Client: The target is a DUF6438 domain-containing protein from Bacteroidota, possibly just one domain of it. Its sequence is MEKTSCRGQCPEYKVSFYSNARAIYEGNSFAPRTGRYYARLPEEKIKKLNDMVREAQLDSFRDSYLSLRPDLPTTYIRYISGGNIRIITDYDNAPAGLKKFEEELEKLTESLSWKKAR

My starting design, a 70-residue minibinder, is QRTIELFLFIDDGGKLVALGPEDPEFSNSDYTPEERAAQKRFVEKHKDNPKYRKIFETYFPKMLKQVLAQ

Predicted complex (target, then binder):
């Protein structure tokens, strides 16, 4: 399922998590919600997020995982490491640990109470 | 395609620094004085590191401006 081609109907969204337990979601076509939303993470969920990031060992992954297969969805993970913004690009062939992190992050995102901004 | 951004700042003690979005939906009045002091200390500590300076200029310009005005 996770590595299935979306044939131009890939969900497009951006979600940003902050260490003050706030999050911003910006959804586009085929996303569960369209527009700009914000949420607060309860204490247990910000703790879970911090634990997930630490346990994933993001610095152990390559900058990119690519292939020549067409029309797969791309996931960008932008995070701070040692004062640098680092970006991991996951198009295809990502290791199981990275895919697990992405799945758990999506579950966390969908578990939040999103309020539409305006 | 999706983008996930993780702005998680951790102090020397391993605790999350309550530095957050400067979006109008998230008022600074939500922070305790202790949280605001910790934010300012973190930014002040790293403001002269070129890498952190770029992050602060891009994503936390209001907090950076406050620290620089002191």
């Amino acid at each position: 399922m996770e590595k299935t081609s979306c044939r131009g109907q890939c969900p497009e969204y951006k979600v940003s998590f902050y260490s003050n337990a706030r999050a911003i979601y910006e959804g586009n076509s085929f996303a569960p919600r369209t527009g700009r939303y914000y949420a607060r993470l309860p204490e247990e969920k910000i703790k879970k997020l911090n634990d997930m990031v630490r346990e994933a060992q993001l610095d152990s992954f390559r900058d990119s995982y690519l292939s020549l297969r067409p029309d797969l969805p791309t996931t960008y993970i932008r995070y701070i490491s040692g004062g640098n913004i680092r970006i991991i690009t996951d198009y295809d062939n990502a290791p199981a640990g990275l895919k697990k992190f992405e799945e758990e992050l999506e579950k966390l995102t969908e578990s939040l109470s999103w309020k539409k901004a305006r | 395609q999706r983008t996930i951004e993780l702005f998680l700042f951790i102090d020397d003690g391993g605790k999350l620094v309550a530095l957050g979005p400067e979006d109008p939906e998230f008022s600074n009045s939500d922070y305790t004085p202790e949280e605001r002091a910790a934010q300012k200390r973190f930014v002040e500590k790293h403001k002269d590191n070129p890498k952190y300076r770029k992050i602060f200029e891009t994503y936390f310009p209001k907090m950076l401006k406050q620290v620089l005005a002191q």

What does the site look like?

Consultant: The binder's first strand lies between two target strands, pairing through its backbone with Y13 to S19 on one side and T74 to R78 on the other. Binder I4, L6 and L8 face a largely hydrophobic surface that includes target F17, L49, V53, F101 and L105. The following loop crosses target S19, R22 and Y38, and a binder helix rests near target I80 and I85. Every structure and outcome here is a computational prediction, not a measurement.

Client: The first step swaps a residue in the binder's strand, L6->A. What happens?

Consultant: Predicted affinity is much lower. Leucine touches target F17, Y79 and F101, whereas alanine offers only backbone pairing. A lone methyl group probably leaves that aromatic pocket unfilled.

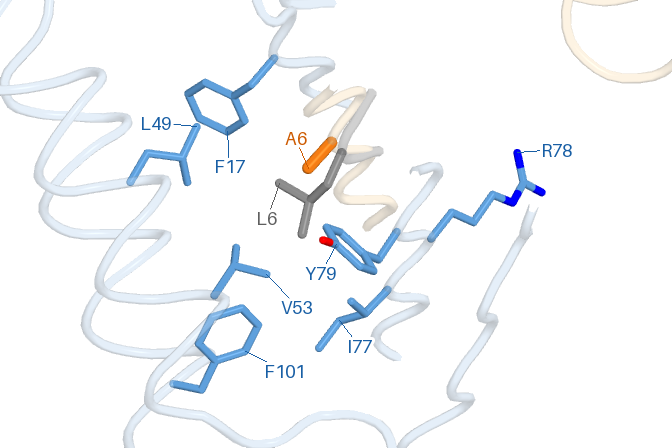
L6->A beside target F17, Y79 and F101, with the old side chain gray, the new one orange and target residues blue. Dashes in these pictures mark polar contacts in a single prediction; the description keeps to bonds found in a majority of the models.

Client: What about E5->I/L19->K, in the strand and the loop?

Consultant: By the model, this design is far less likely to bind, and its placement on the target is uncertain. In the parent, the best design so far, E5 hydrogen-bonds to target S16 and forms salt bridges with K14 and R78. Isoleucine's side chain can do neither, though the swap at binder L19, which only grazes the target, may also matter.

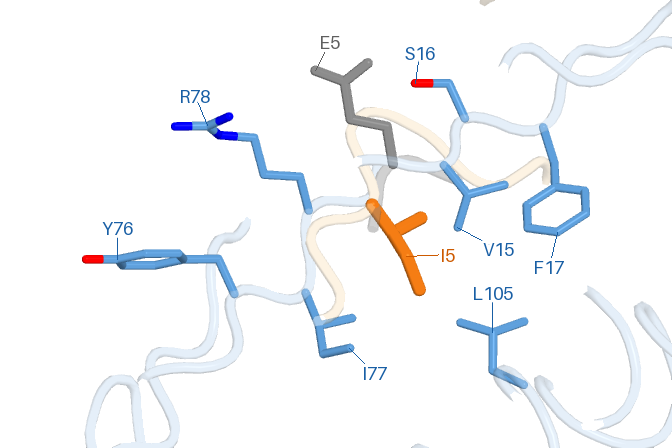
E5->I near target V15, S16 and R78.

Client: And E5->N/L8->N, both in the strand?

Consultant: Predicted affinity falls sharply. Binder N5 gives up the salt bridges but hydrogen-bonds to target S16 and R78. Binder N8 trades leucine's contacts with target S19, L49 and V53 for a hydrogen bond to N50. An amide plausibly suits that greasy patch poorly, but this step cannot separate the swaps.

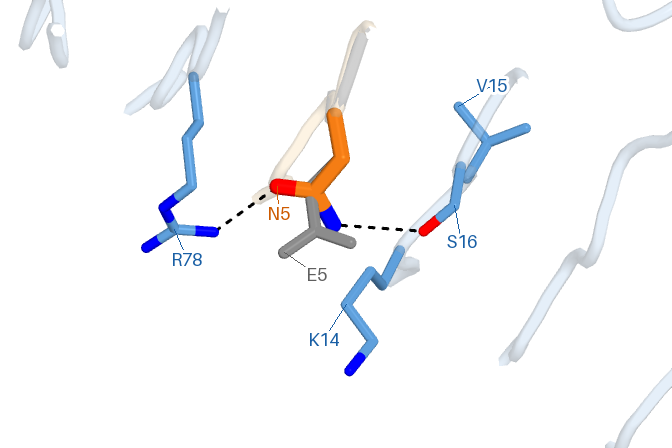
E5->N among target K14, S16 and R78.

Client: How does L8->M/E25->V/Y31->Q fare?

Consultant: It is more likely to bind, by the model, and becomes the parent. Binder M8 keeps target S19 and L49 and touches N50 instead of V53. Binder V25 adds target I24 and A117 to the existing Y38 contact, while Q31, like the tyrosine, only brushes the target. Better nonpolar contact may explain the gain, but no single swap can take the credit.

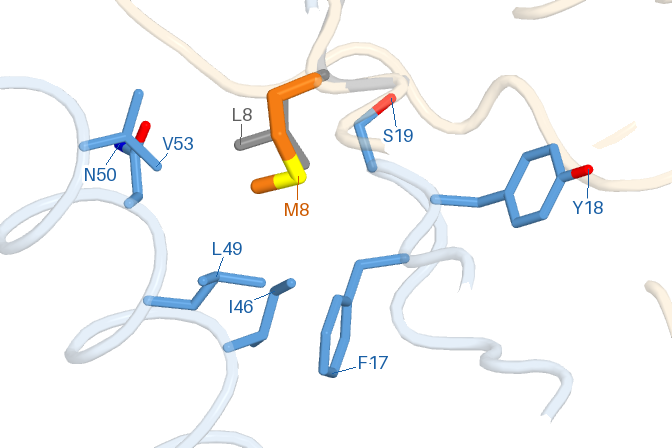
L8->M with target S19, L49, N50 and V53.

Client: What does G20->E do in the loop?

Consultant: Predicted affinity is lower. Glycine hardly meets the target, while glutamate gains a hydrogen bond to target N20 and a salt bridge with R22. However, binder M8 and F9 lose contact with target S19, and binder P21 with I24. The loop may need glycine's backbone freedom more than the added bonds.

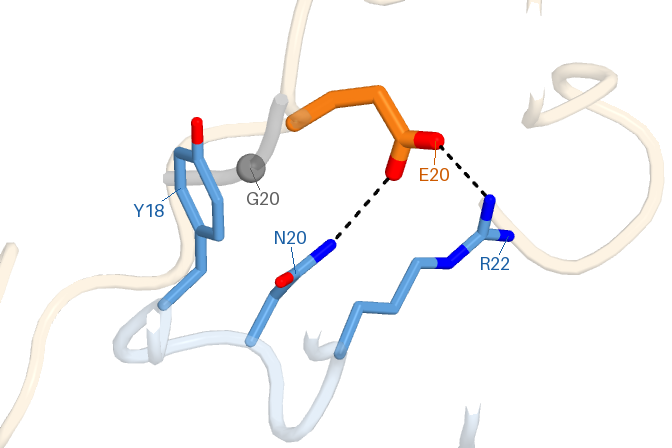
G20->E near target Y18, N20 and R22.

Client: And its neighbour, L19->F?

Consultant: Predicted affinity is higher, so this swap is carried forward. Leucine only skims the target, but binder F19 makes backbone hydrogen bonds with target S19 and N20. Binder I4 also gains target V15 and F17, and M8 gains Y79, though a few contacts go elsewhere. Since the new bonds at position 19 use the backbone, the ring may help indirectly by settling the loop.

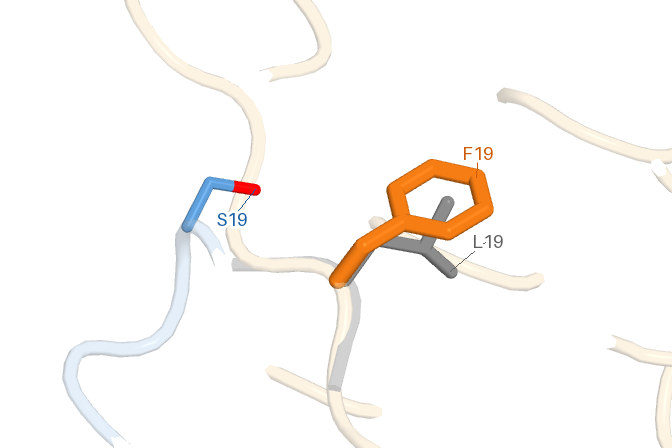
L19->F beside target S19.

Client: How about the same swap in the strand, L6->F?

Consultant: The model makes that much less likely to bind. The ring reaches target V53 and L105 but loses Y79, and neighbouring binder F7 loses its hydrogen bonds to target S19. I infer that the extra bulk disturbs the strand's seating.

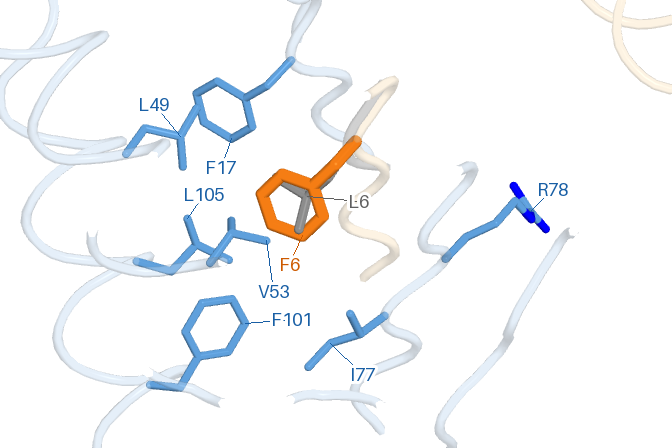
L6->F among target F17, L49, V53, F101 and L105.

Client: What comes of L6->M/F7->M/V17->Q?

Consultant: A large drop in predicted affinity. Binder M6 loses target L49 and the backbone pairing with I80. Binder M7 still touches target Y18 and I80 but no longer bonds to S19, while Q17 keeps valine's backbone bond. Binder M8 also loses its backbone bonds to target I80 and S81. Flexible methionines may anchor this end of the strand poorly, though the swaps' shares are unknown.

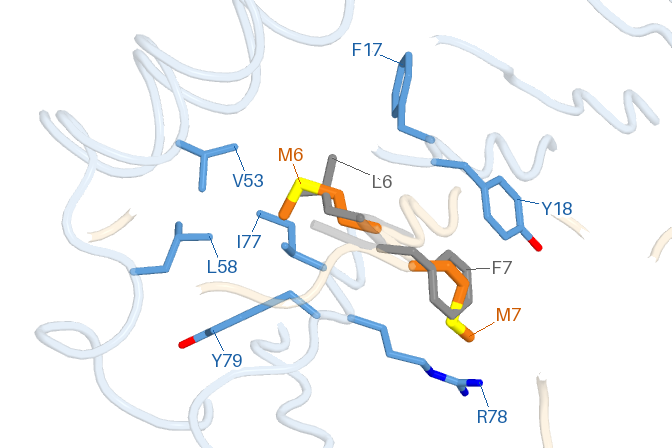
L6->M/F7->M near target F17, Y18, R78 and Y79.

Client: And I10->D/F19->L, both in the loop?

Consultant: That is far less likely to bind, according to the model. Binder I10 just brushes target S81, and aspartate finds no lasting partner. Binder L19 keeps the backbone bond to target N20 but loses those to S19. Undoing L19->F probably accounts for some of the loss, and the aspartate's part is unclear.

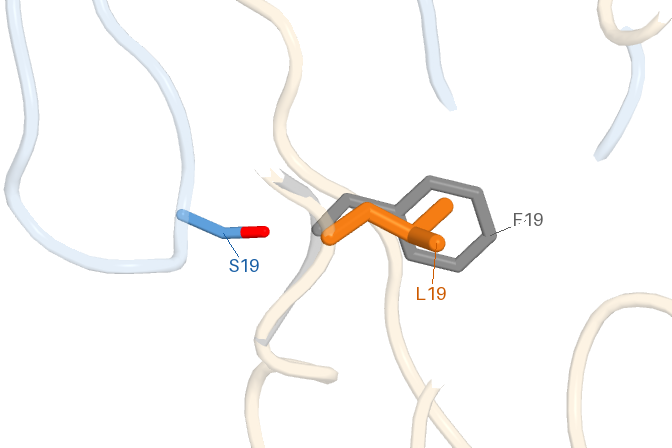
F19->L next to target S19.

Client: What about E35->K, in the binder's first helix?

Consultant: Predicted affinity is far lower, and the model cannot settle on a placement. The parent's E35 forms a salt bridge with target R22. Lysine would put a positive charge by that arginine, probably turning attraction into repulsion.

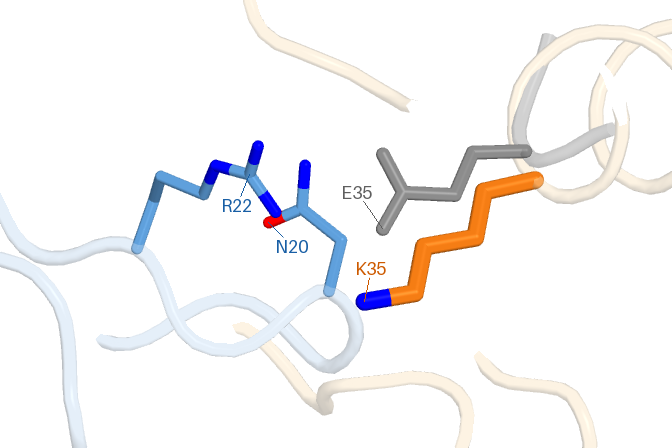
E35->K laid onto the parent's pose, near target N20 and R22.

Client: How does F7->Y/L16->T/F60->G turn out?

Consultant: Binding is much less likely, by the model, with no reliable position for the binder. In the parent, F7 and F60 both lie against target Y18, F7 also touches I80, and L16 meets N50. The swaps add a hydroxyl, shorten one side chain and remove a ring. Any of these could weaken the nonpolar contacts.

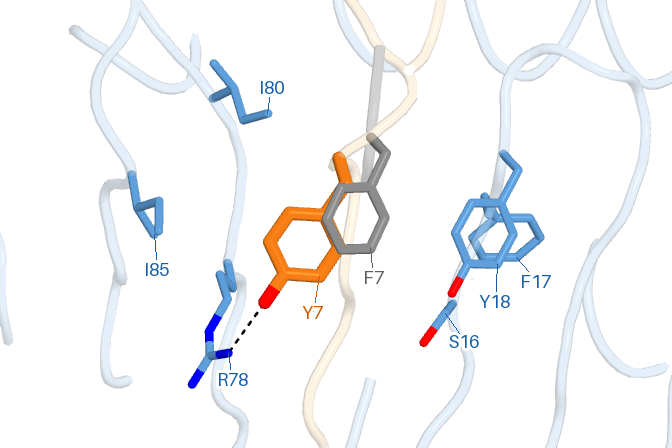
F7->Y near target Y18, I80 and I85.

Client: And E35->R?

Consultant: Predicted affinity drops steeply. The salt bridge with target R22 disappears, and the new arginine merely grazes N20. Together with the lysine result, this suggests that a positive charge is unwelcome here.

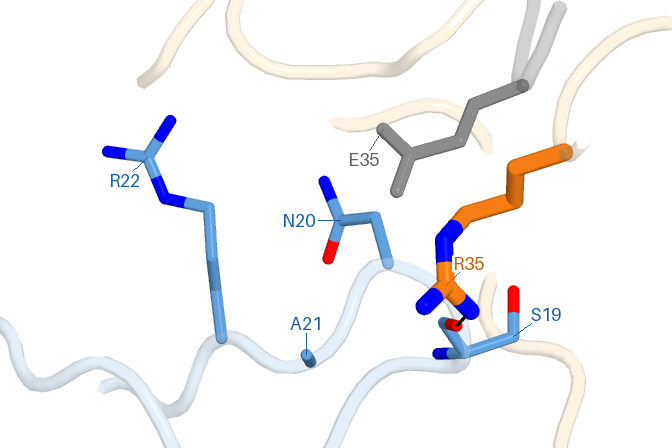
E35->R near target S19, N20 and R22.

Client: What happens with L6->I?

Consultant: The design is less likely to bind, by the model. Isoleucine keeps target L49 and Y79 but exchanges F17 and F101 for V53 and L105, and binder F7 loses a hydrogen bond to target S19. The two side chains are the same size, so the pocket seems sensitive to where the branch falls.

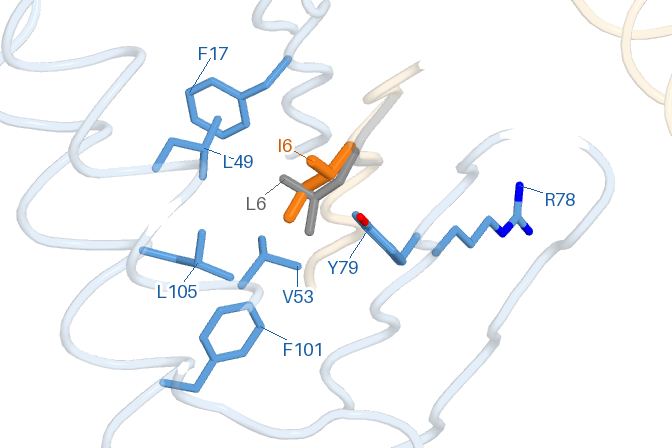
I6 from the L6->I swap among target F17, L49, V53, Y79, F101 and L105.

Client: And L6->W/V17->T?

Consultant: Predicted affinity is much lower, and no trustworthy arrangement emerges. Tryptophan may well overcrowd leucine's pocket by target F17 and Y79, in line with the phenylalanine result. The parent's V17 bonds to target S19 through its backbone, which threonine could also do, but that swap cannot be cleared.

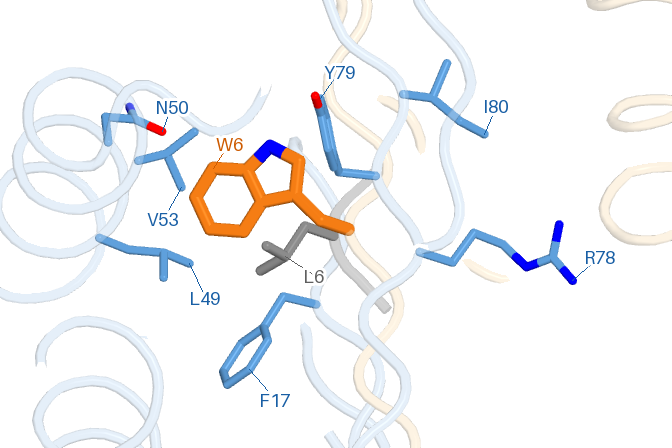
L6->W near target F17, L49, V53 and Y79.

Client: What of E5->Q/F26->W/D30->S?

Consultant: The model finds it far less likely to bind. Binder Q5 hydrogen-bonds to target S16 and R78 but loses glutamate's salt bridges. Binder W26 keeps target R22, I24 and Y38 and adds A39. Binder S30 hardly reaches the target, whereas D30 forms salt bridges with R22 and R40. Losing that acid is a plausible cause, though the swaps are not tested apart.

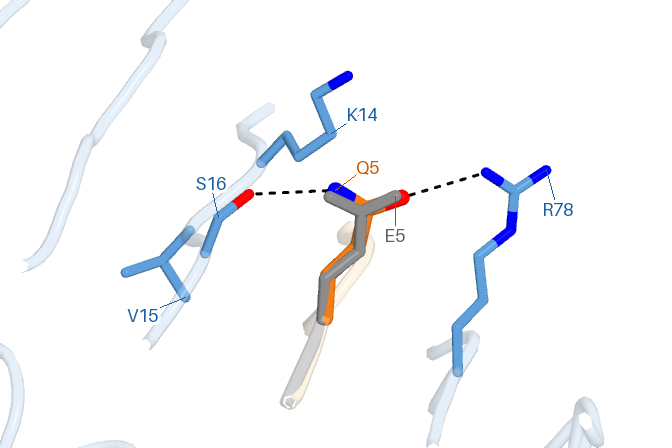
E5->Q among target K14, S16 and R78.

Client: And R2->K/E5->N, in the strand?

Consultant: Predicted affinity is higher, and both swaps are kept. Binder K2 retains the salt bridge with target E106 but drops the one with E102 and the hydrogen bonds arginine adds to Y13 and T75. Binder N5 replaces its salt bridges with hydrogen bonding to target R78, and keeps S16. Binder F9 regains target S19, and the second helix gains N84 and I85.

These mixed changes do not clearly explain the gain. They do show that the model tolerates N5, which points toward L8->N in the earlier E5->N/L8->N loss.

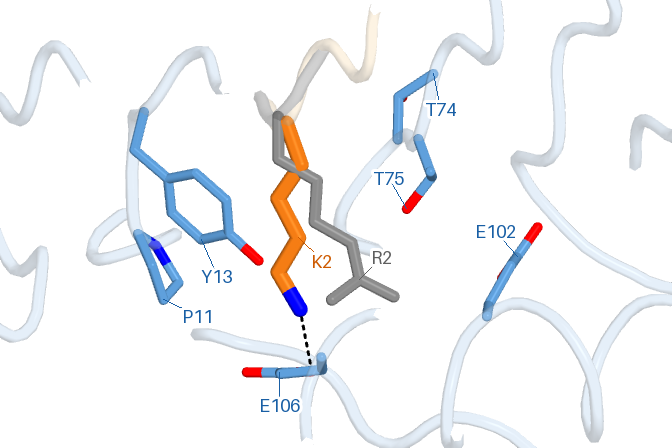
R2->K near target Y13, T75, E102 and E106.

Client: Which design is best overall?

Consultant: That one, combining R2->K/E5->N/L8->M/L19->F/E25->V/Y31->Q. Its predicted affinity is far higher than the starting design's, and the model is confident of the interface. Its sequence is QKTINLFMFIDDGGKLVAFGPEDPVFSNSDQTPEERAAQKRFVEKHKDNPKYRKIFETYFPKMLKQVLAQ

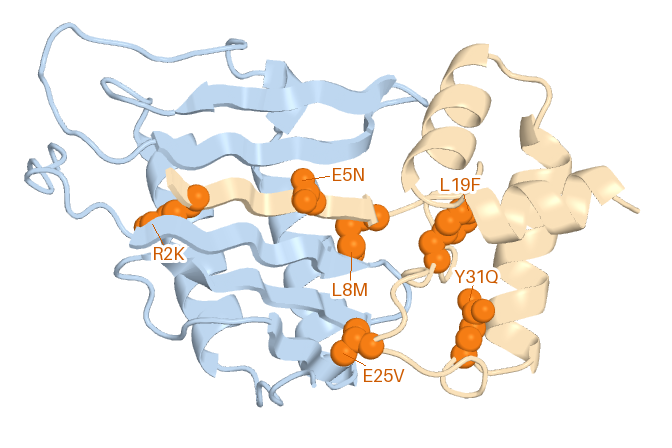
The whole final complex, with the target pale blue, the binder pale orange and side chains that differ from the start as orange spheres.

Client: So what does this target want from a binder?

Consultant: The predictions favor a strand paired along both edges, with binder positions 1 to 8 forming the heart of the interface. Position 6 prefers leucine against target F17, Y79 and F101: alanine, isoleucine and phenylalanine each do worse alone. Hydrophobic I4, F7 and M8 surround it. Position 2 carries a positive charge toward target E106, and position 5 suits a hydrogen-bonding side chain by target S16 and R78, not necessarily a charged one.

In the loop, the predictions favor F19 and G20, with V25 and F26 against target I24 and Y38. They also favor keeping binder D30 and E35 acidic near target R22, although E35 is not among the final design's main contacts.

By these predictions, avoid reshaping position 6, putting a positive charge at 35 and, more tentatively, placing a small polar residue at 8. Also be wary of gaining a side-chain contact at the cost of the hydrogen bonds around target S19.